# A nanobody against a bacterial DUF6985 domain-containing protein

Target sequence: MLHDIFGEITFDIGWKRETDISLFGKNYTVKLKIQAYFEEDGITQEQEKSYLAYREDEAGKLHAAEALLRSYSDAPTTRFCPKTLLFGRDGSCALLFDDVEEPEEGIAVCLLPEEKVVSQDEYL

Starting nanobody, numbered sequentially along the chain: QVQLQESGGGLVQAGGSLRLSCAVSGIGNKIYSVYWYRQAPGKQRELVAIILKNGEPIYADSAKGRFTISRDNTKNTVYLQMDNLKPEDTAVYYCNAKRGKVEYWGQGTQVTVSS

The two are predicted to dock like this:
């Protein structure tokens, strides 16, 4: 479907499209995911607001993610690979990474409402 | 190795009940979110019910009021109690267990509701 704020998105256990981000001077194509269990649940106002807030200061949010990853690892670019920019139904926002040292868990770098690193097991 | 085994499917008359089980083995002390899907012939797979790691149940509109999902952590088994079954509920039912980045699928169990 074509959404006024998110653009062209498709539903498969959440609304999805691709987006590009820059981390540590490298460009990545990641999944933009708007969390929903059922298509009839739609997209919440909180999800729209958090996406707009992310977009308004995308460079600042991504720089915060870089700082968090550096505090977590001496070699963040070889350890972590970004996969998903996730918008939760409550307006939370996190960037999900594969982690070569913890391949079954991965990590989530939370950006909204607060900045922190947690495992994806804890976050999801 | 993690494995999921569905059971409890079968043939039932409309208005009847079935209880599906999804037994999860090979997981140690980990707790997974468990999703029940169904797929009727010629239709897309659809999500029916979820029980999250914290025990919160979530239902599709088609399941609300008729289906109840529950978990027994001592047996690592998730149940889908299906009451007041309708012919439209006829499908293969699959369980899917998710935790962080990992997910596992069961083989499916057939539910057939006769009119």
């Amino acid at each position: 479907m074509l959404h006024d704020i998110f653009g062209e998105i498709t539903f498969d256990i959440g609304w999805k499209r691709e987006t590009d981000i820059s981390l540590f001077g490298k460009n990545y194509t990641v999944k933009l995911k708007i969390q929903a269990y059922f298509e009839e649940d739609g997209i919440t106002q909180e999800q729209e607001k958090s996406y707009l807030a992310y977009r308004e200061d995308e460079a600042g949010k991504l720089h915060a993610a870089e700082a968090l990853l550096r505090s977590y690892s001496d070699a963040p670019t070889t350890r972590f690979c970004p996969k998903t920019l996730l918008f939760g139904r409550d307006g939370s926002c996190a960037l999900l990474f594969d982690d070569v040292e913890e391949p079954e868990e991965g990590i989530a770098v939370c950006l909204l409402p607060e900045e922190k690193v947690v495992s994806q097991d804890e976050y999801l | 190795q993690v494995q999921l085994q569905e059971s409890g499917g079968g043939l039932v008359q409309a208005g009847g009940s079935l209880r599906l089980s999804c037994a999860v083995s090979g997981i140690g002390n980990k707790i997974y979110s468990v999703y029940w899907y169904r797929q009727a012939p010629g239709k897309q797979r659809e999500l029916v019910a979820i029980i999250l790691k914290n025990g919160e149940p979530i239902y599709a509109d088609s399941a609300k009021g008729r289906f109840t999902i529950s978990r027994d952590n001592t047996k690592n088994t998730v149940y889908l109690q299906m009451d007041n079954l309708k012919p439209e509920d006829t499908a293969v039912y699959y369980c899917n267990a998710k935790r962080g980045k990992v997910e596992y699928w069961g083989q499916g169990t057939q539910v057939t509701v006769s009119s």

Every structure and binding outcome here is computed, and none is measured.

## CDR3 and position 50

The first candidate carries p.Val102Leu in CDR3, which leaves predicted affinity about unchanged. Val102 rests against the target's Glu104, and the slightly longer leucine does the same. The starting nanobody remains the baseline.

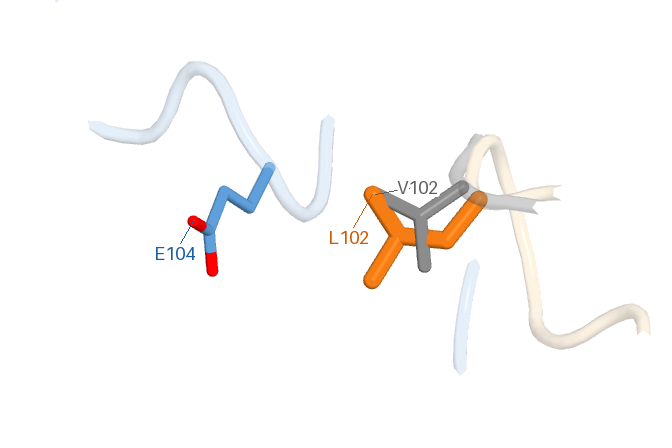
p.Val102Leu beside the target's Glu104, with the old side chain in gray, the new one in orange and target residues in blue. Only one of the repeated predictions is pictured each time, with dashes for its possible hydrogen bonds; only those that persist from model to model count as bonds in the text.

Next door, the modelled consequence of p.Lys101Tyr for complex formation is a loss. Lys101 forms a salt bridge with the target's Asp98, hydrogen bonds to the backbone of its Pro103, and lies along its Glu105, Gly106 and Gln120. Tyrosine instead hydrogen bonds to the target's Lys33 and touches its Thr84, Leu96 and Leu124, with a backbone hydrogen bond to Gln120. These contacts apparently cannot replace a positive charge among acidic residues, and lysine stays.

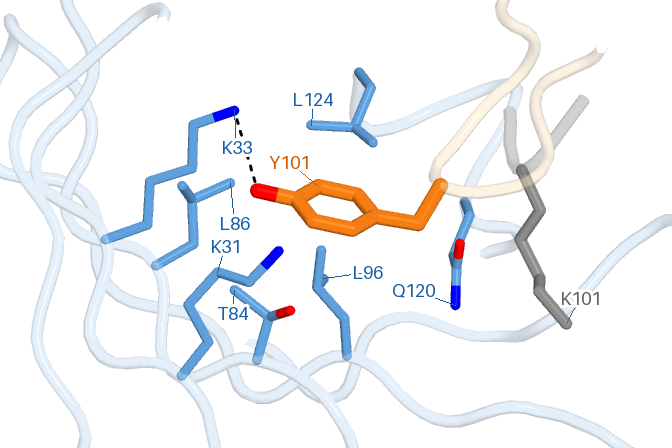
p.Lys101Tyr with target residues including Lys33, Thr84, Leu96, Gln120 and Leu124.

The binder with p.Gly100Asp is predicted to be a far weaker hit than the baseline. Gly100 only grazes the target's Gln120, Asp121 and Leu124, and with aspartate the binder cannot be placed reliably. Any side chain may disturb this part of CDR3, and an acidic one could also repel the target's carboxylates. Glycine is kept.

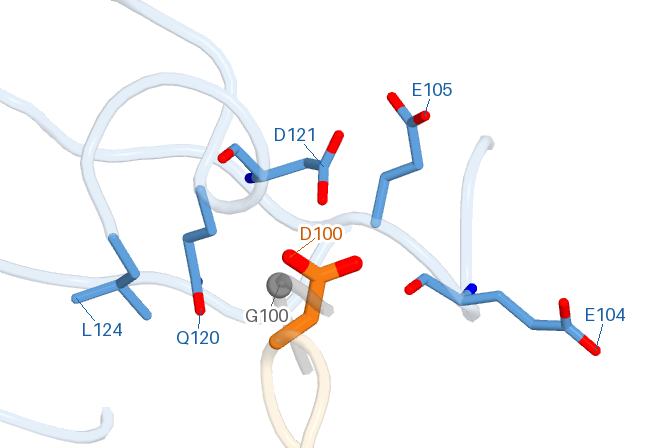
p.Gly100Asp near the target's Glu104, Glu105, Gln120, Asp121 and Leu124.

The variant combining p.Ile50Phe in CDR2 with p.Arg99His in CDR3 probably binds much less strongly. In the baseline, Ile50 touches the target's Tyr37, and Arg99 lies against the target's Asp121 in a salt bridge. The mutant yields no trustworthy arrangement. Phenylalanine adds bulk and histidine is shorter and mostly neutral, but their effects cannot be separated. Both are dropped.

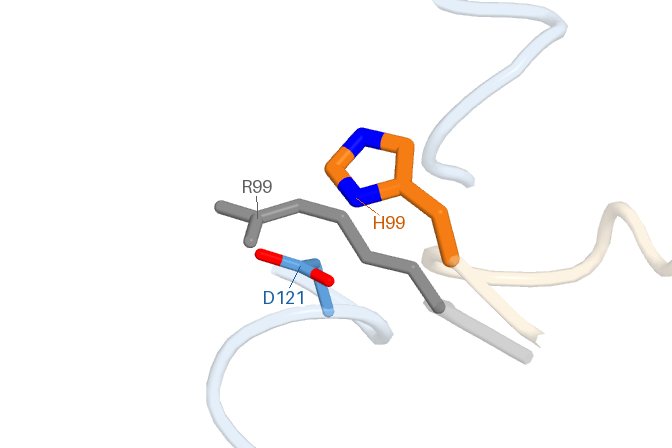
p.Arg99His beside the target's Asp121.

## CDR2 and CDR1

The complex formed with p.Ile58Ala is likely about as tight as the baseline's. Ile58, in CDR2, sits against the target's Tyr37 and Phe38, whereas alanine just brushes Phe38. Elsewhere, the binder's Leu47 reaches the target's Ile13, and hydrogen bonds involving backbone join its Asp61 to the target's Glu40 and its Lys101 to the target's Glu104. These may offset the missing hydrophobic surface. The baseline is unchanged.

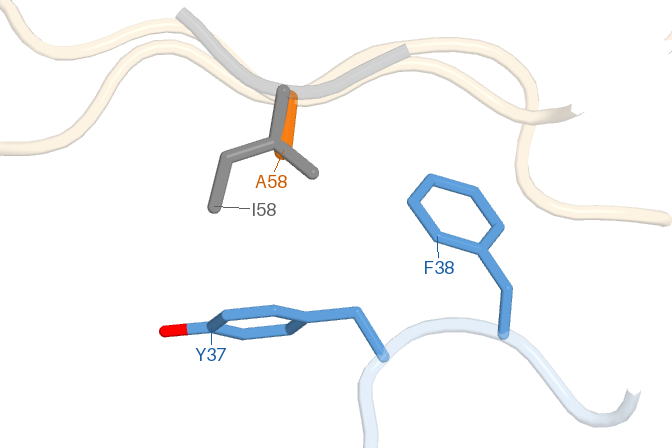
p.Ile58Ala with the target's Tyr37 and Phe38.

The thing to know about p.Ile31Arg, in CDR1, is that it strengthens the predicted interaction. Neither residue keeps a lasting contact with the target, so the effect seems indirect. The binder's Arg99 gains a salt bridge with the target's Glu104, while its Lys53 loses one with Asp121. The binder's Tyr37 also leaves the target's Ile13, and its Leu47 leaves the target's Tyr37. Extra positive charge near an acidic surface could help, though the contacts do not establish this. This candidate becomes the baseline.

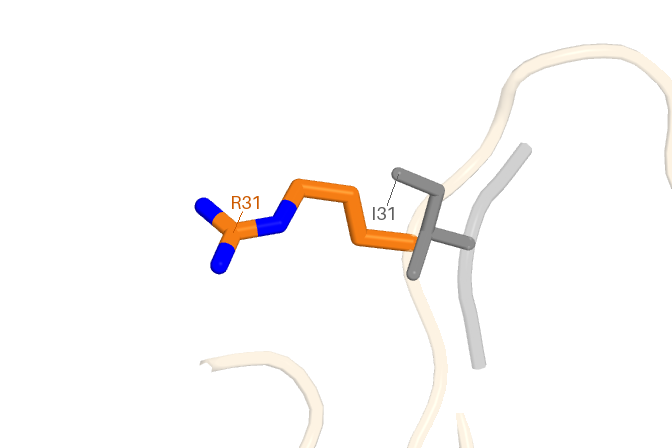
p.Ile31Arg, with no target residue close enough to be drawn.

Here is what p.Ile50Tyr does to this binder: it lowers predicted affinity sharply. Isoleucine meets the ring of the target's Tyr37, while the tyrosine variant has no dependable binding geometry. Together with the earlier pair containing phenylalanine, this suggests that position 50 has little room for an aromatic ring. Isoleucine stays.

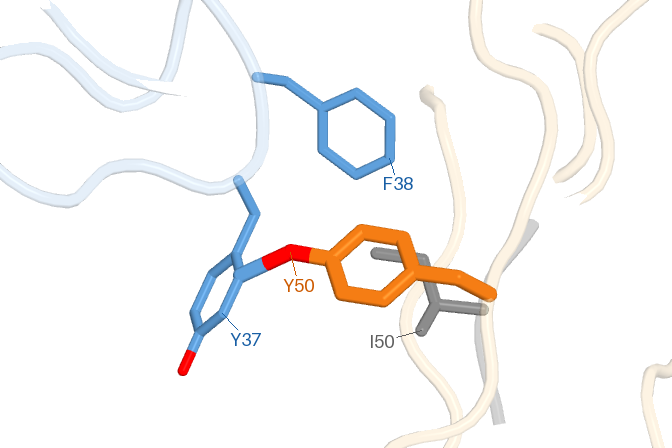
p.Ile50Tyr with the target's Tyr37 and Phe38.

## CDR3 and position 59

For p.Gly100Tyr, the computed effect on complex formation is a loss. Where glycine hardly meets the target, tyrosine hydrogen bonds to its Asp98 and lies against Asp98, Glu105, Gly106 and Gln120. This is much of the surface that the binder's Lys101 uses, and Lys101 loses its hydrogen bond to the target's Pro103 backbone. The binder's Tyr35 also shifts from the target's Tyr37 to Ile13. The new side chain seems to disturb its neighbors, and it is not kept.

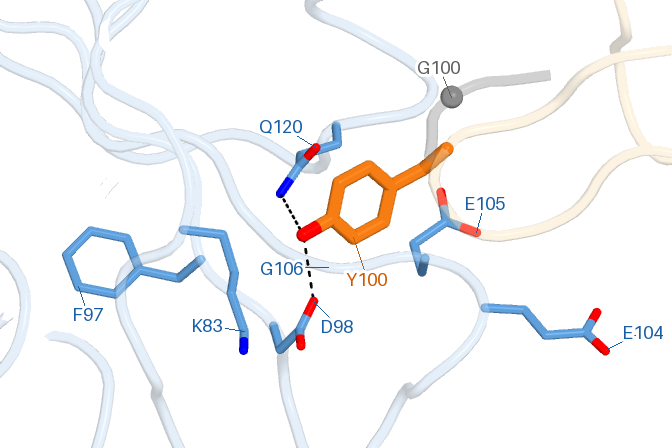
p.Gly100Tyr with target residues including Asp98, Glu105, Gly106 and Gln120.

The binder with p.Val102Leu, now made alongside Arg31, is a stronger predicted hit than the baseline. Leucine again takes over valine's contact with the target's Glu104, and the binder's Arg99 stops resting against the target's Asp121. These contacts do not explain the gain. The same mutation was neutral earlier, so its value may depend on the surrounding sequence. Leu102 joins the baseline.

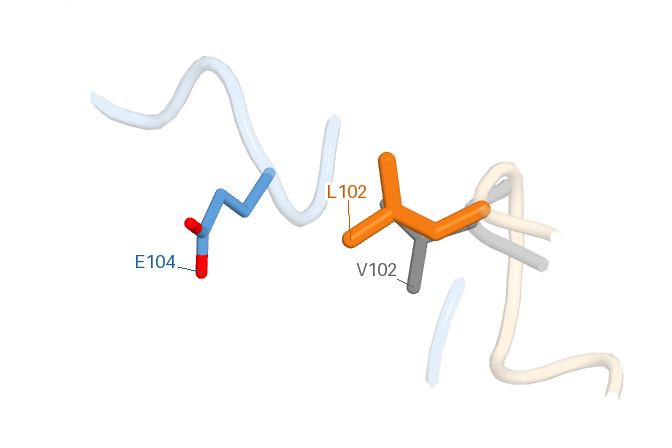
p.Val102Leu beside the target's Glu104.

The p.Arg99Thr variant probably binds far less strongly. Arginine forms salt bridges with the target's Glu104 and Asp121, whereas threonine offers only a hydrogen bond to Asp121. The binder's Leu47 also loses touch with the target's Ile13. A short, neutral side chain presumably cannot link these acidic residues as arginine's long, charged one does. Arg99 is retained.

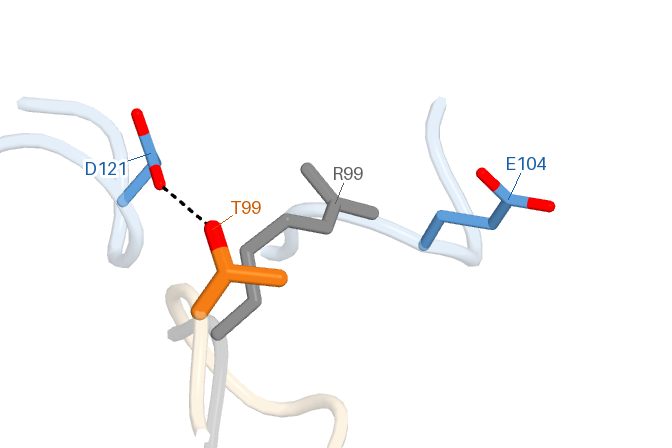
p.Arg99Thr with the target's Glu104 and Asp121.

With p.Tyr59Asp in CDR2 and p.Leu102Phe in CDR3, the complex is likely much looser than the baseline's. Tyr59 skims the target's Phe38 and Leu102 rests on its Glu104, but the double mutant cannot be positioned with confidence. The added negative charge, the larger ring or both could be responsible. Neither is carried forward.

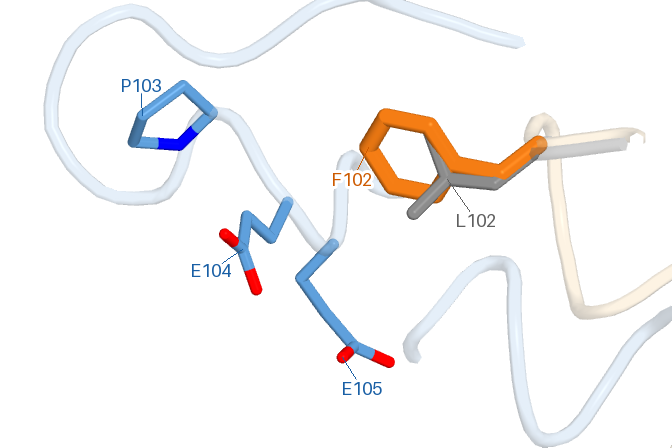
p.Leu102Phe near the target's Pro103, Glu104 and Glu105.

## CDR2 and the basic residues of CDR3

Together, p.Asn54Ser and p.Pro57Leu strengthen the modelled interaction. Neither CDR2 position holds a steady contact with the target before or after, although the binder's Arg99 settles back against the target's Asp121. Replacing proline could relax the loop, but the contacts give no clear explanation, and neither mutation can be credited alone. Both enter the baseline.

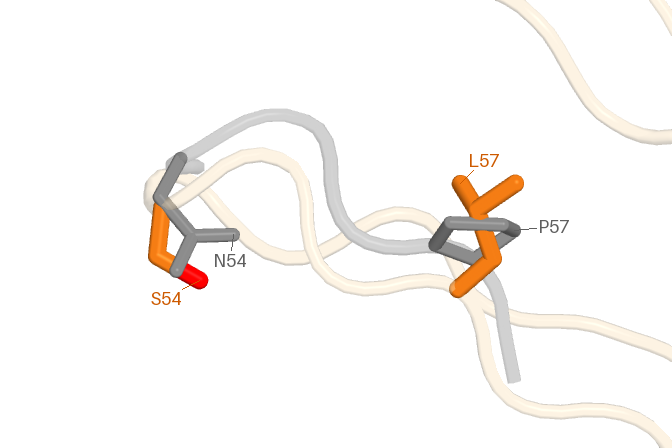
p.Asn54Ser and p.Pro57Leu, with no target residue near enough to be shown.

Combining p.Leu52Phe in CDR2 with p.Lys101Leu greatly lowers predicted affinity. Phe52 touches the target's Tyr37, as leucine does. Leu101 gives up lysine's salt bridge with the target's Asp98 and its hydrogen bond to the Pro103 backbone, instead touching the target's Lys83, Leu96 and Gln120 and making a backbone hydrogen bond to Gln120. The binder's Lys53 also loses its hydrogen bond to the target's Glu122 backbone. The lost charge is a plausible contributor, but this candidate alone cannot apportion the cost. The baseline stands.

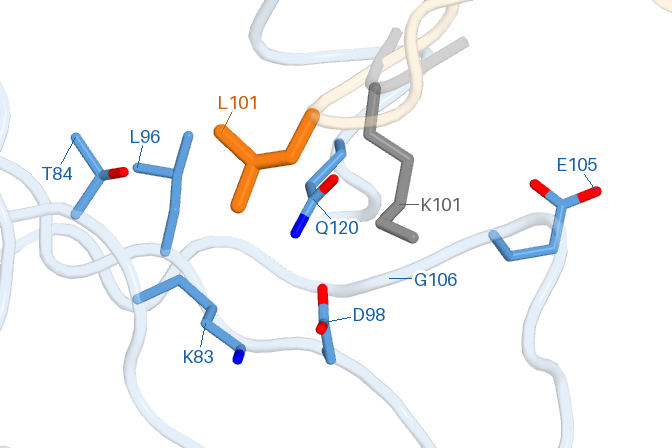
p.Lys101Leu with target residues including Lys83, Leu96, Asp98 and Gln120.

The expected consequence of p.Leu52Gln with p.Arg99Lys is a large loss in complex formation. Gln52 trades leucine's nonpolar contact with the target's Tyr37 for a hydrogen bond, and the binder's Tyr35 leaves that ring. Arg99 forms salt bridges with the target's Glu105 and Asp121 in this baseline, whereas lysine only grazes Glu104 and Asp121. Positive charge alone may not replace arginine's broad guanidinium group, although Gln52 could also account for the loss. Both are dropped.

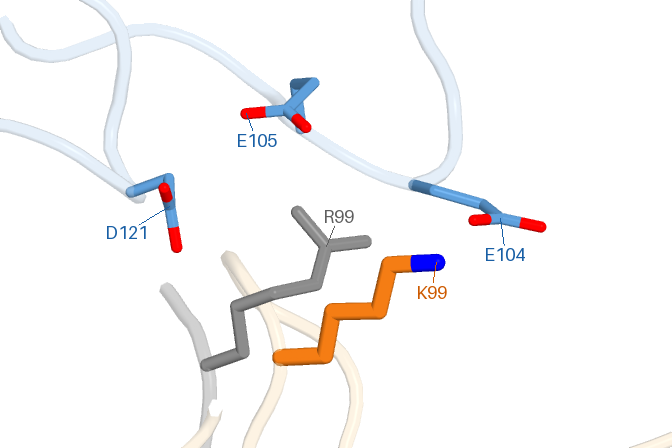
p.Arg99Lys near the target's Glu104, Glu105 and Asp121.

The binder with p.Lys101Leu alone is a weaker predicted hit than the baseline. Leucine again abandons the target's Asp98 and Pro103 for its Lys83, Leu96 and Gln120. New salt bridges from the binder's Lys30 and Arg31 to the target's Glu104 and Asp121, respectively, evidently do not compensate. As with tyrosine, removing the charge appears costly, so lysine stays. The milder loss here suggests that Phe52 added to the earlier one.

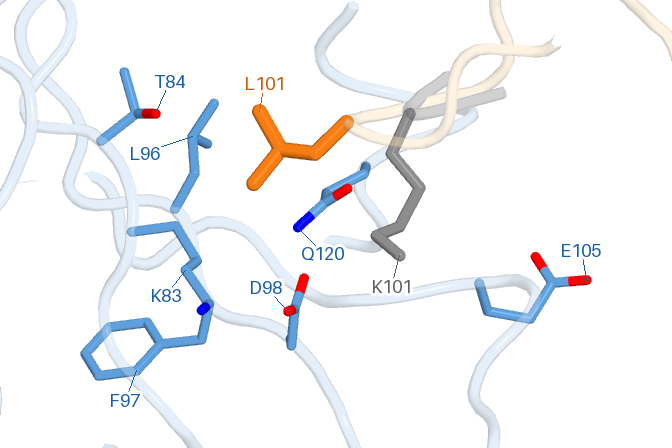
p.Lys101Leu with target residues including Lys83, Leu96, Asp98, Glu105 and Gln120.

The p.Gly100Phe variant probably binds much more weakly. Unlike glycine, the ring spreads over the target's Glu104, Glu105, Gly106 and Gln120. The binder's Lys101 loses both its contact with the target's Glu104 and its hydrogen bond to the Pro103 backbone. Acidic and aromatic replacements all fare worse, suggesting that CDR3 needs glycine's small size or backbone freedom. Glycine remains.

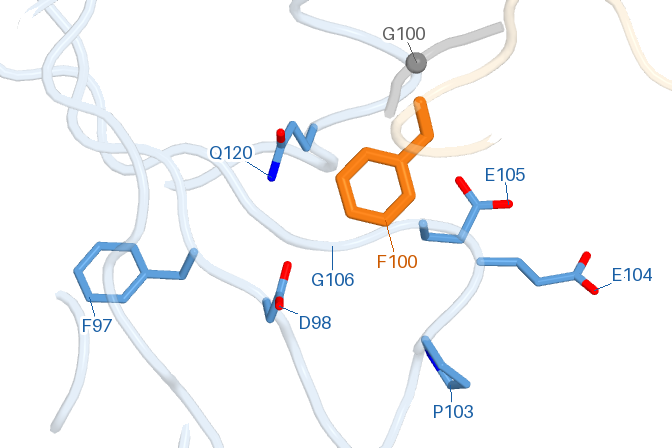
p.Gly100Phe with target residues including Pro103, Glu104, Glu105, Gly106 and Gln120.

## CDR1 beside the target's Tyr37

The complex bearing p.Tyr35Ala is likely no different in strength from the baseline's. Tyr35 lies against the target's Tyr37, while alanine makes no lasting contact. The binder's Ile50 also leaves that ring, and its Arg99 loses the salt bridge to the target's Glu105. New salt bridges from the binder's Lys30 and Arg45 to the target's Asp121 and Asp12, respectively, may balance these losses. The mutation is not adopted.

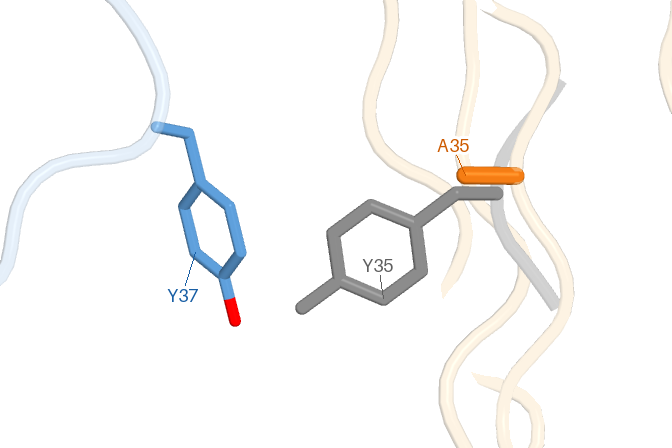
p.Tyr35Ala beside the target's Tyr37.

## What the target wants from a binder

The best design carries p.Ile31Arg, p.Asn54Ser, p.Pro57Leu and p.Val102Leu. Its interface is modelled with confidence, and it is predicted to bind far better than the starting nanobody.

Final sequence: QVQLQESGGGLVQAGGSLRLSCAVSGIGNKRYSVYWYRQAPGKQRELVAIILKSGELIYADSAKGRFTISRDNTKNTVYLQMDNLKPEDTAVYYCNAKRGKLEYWGQGTQVTVSS

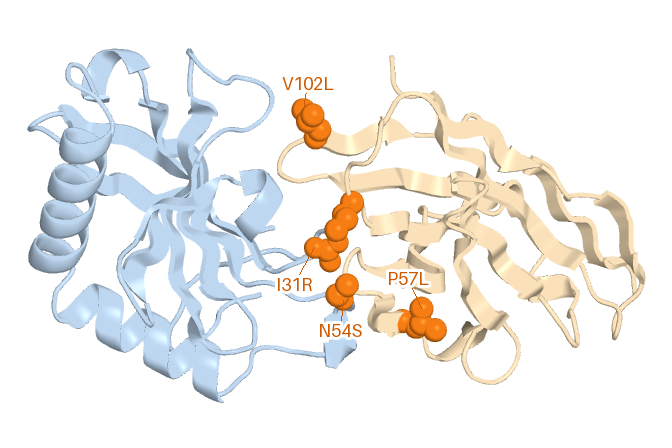
The whole final complex, with the target in pale blue, the binder in pale orange and side chains that differ from the start as orange spheres.

The predictions favor long, basic side chains in CDR3 facing the target's acidic residues: Arg99 for Glu105 and Asp121, and Lys101 for Asp98 and the Pro103 backbone. Between them they favor Gly100, with Leu102 following against the target's Glu104. In CDR2, Lys53 hydrogen bonds to the backbone of the target's Asp121, Glu122 and Leu124.

The target's Tyr37 and Phe38 form a hydrophobic patch, met by the binder's Tyr35, Leu47, Ile50, Leu52, Ile58 and Ala60. The predictions favor aliphatic residues at 50 and, less certainly, at 52, while 35 and 58 each tolerate alanine. Away from direct contact, they favor Arg31 and the Ser54 and Leu57 pair.

They argue against an aromatic ring at 50, an acidic or bulky residue at 100, and removal of the positive charge at 99 or 101, even when the replacement makes new contacts of its own.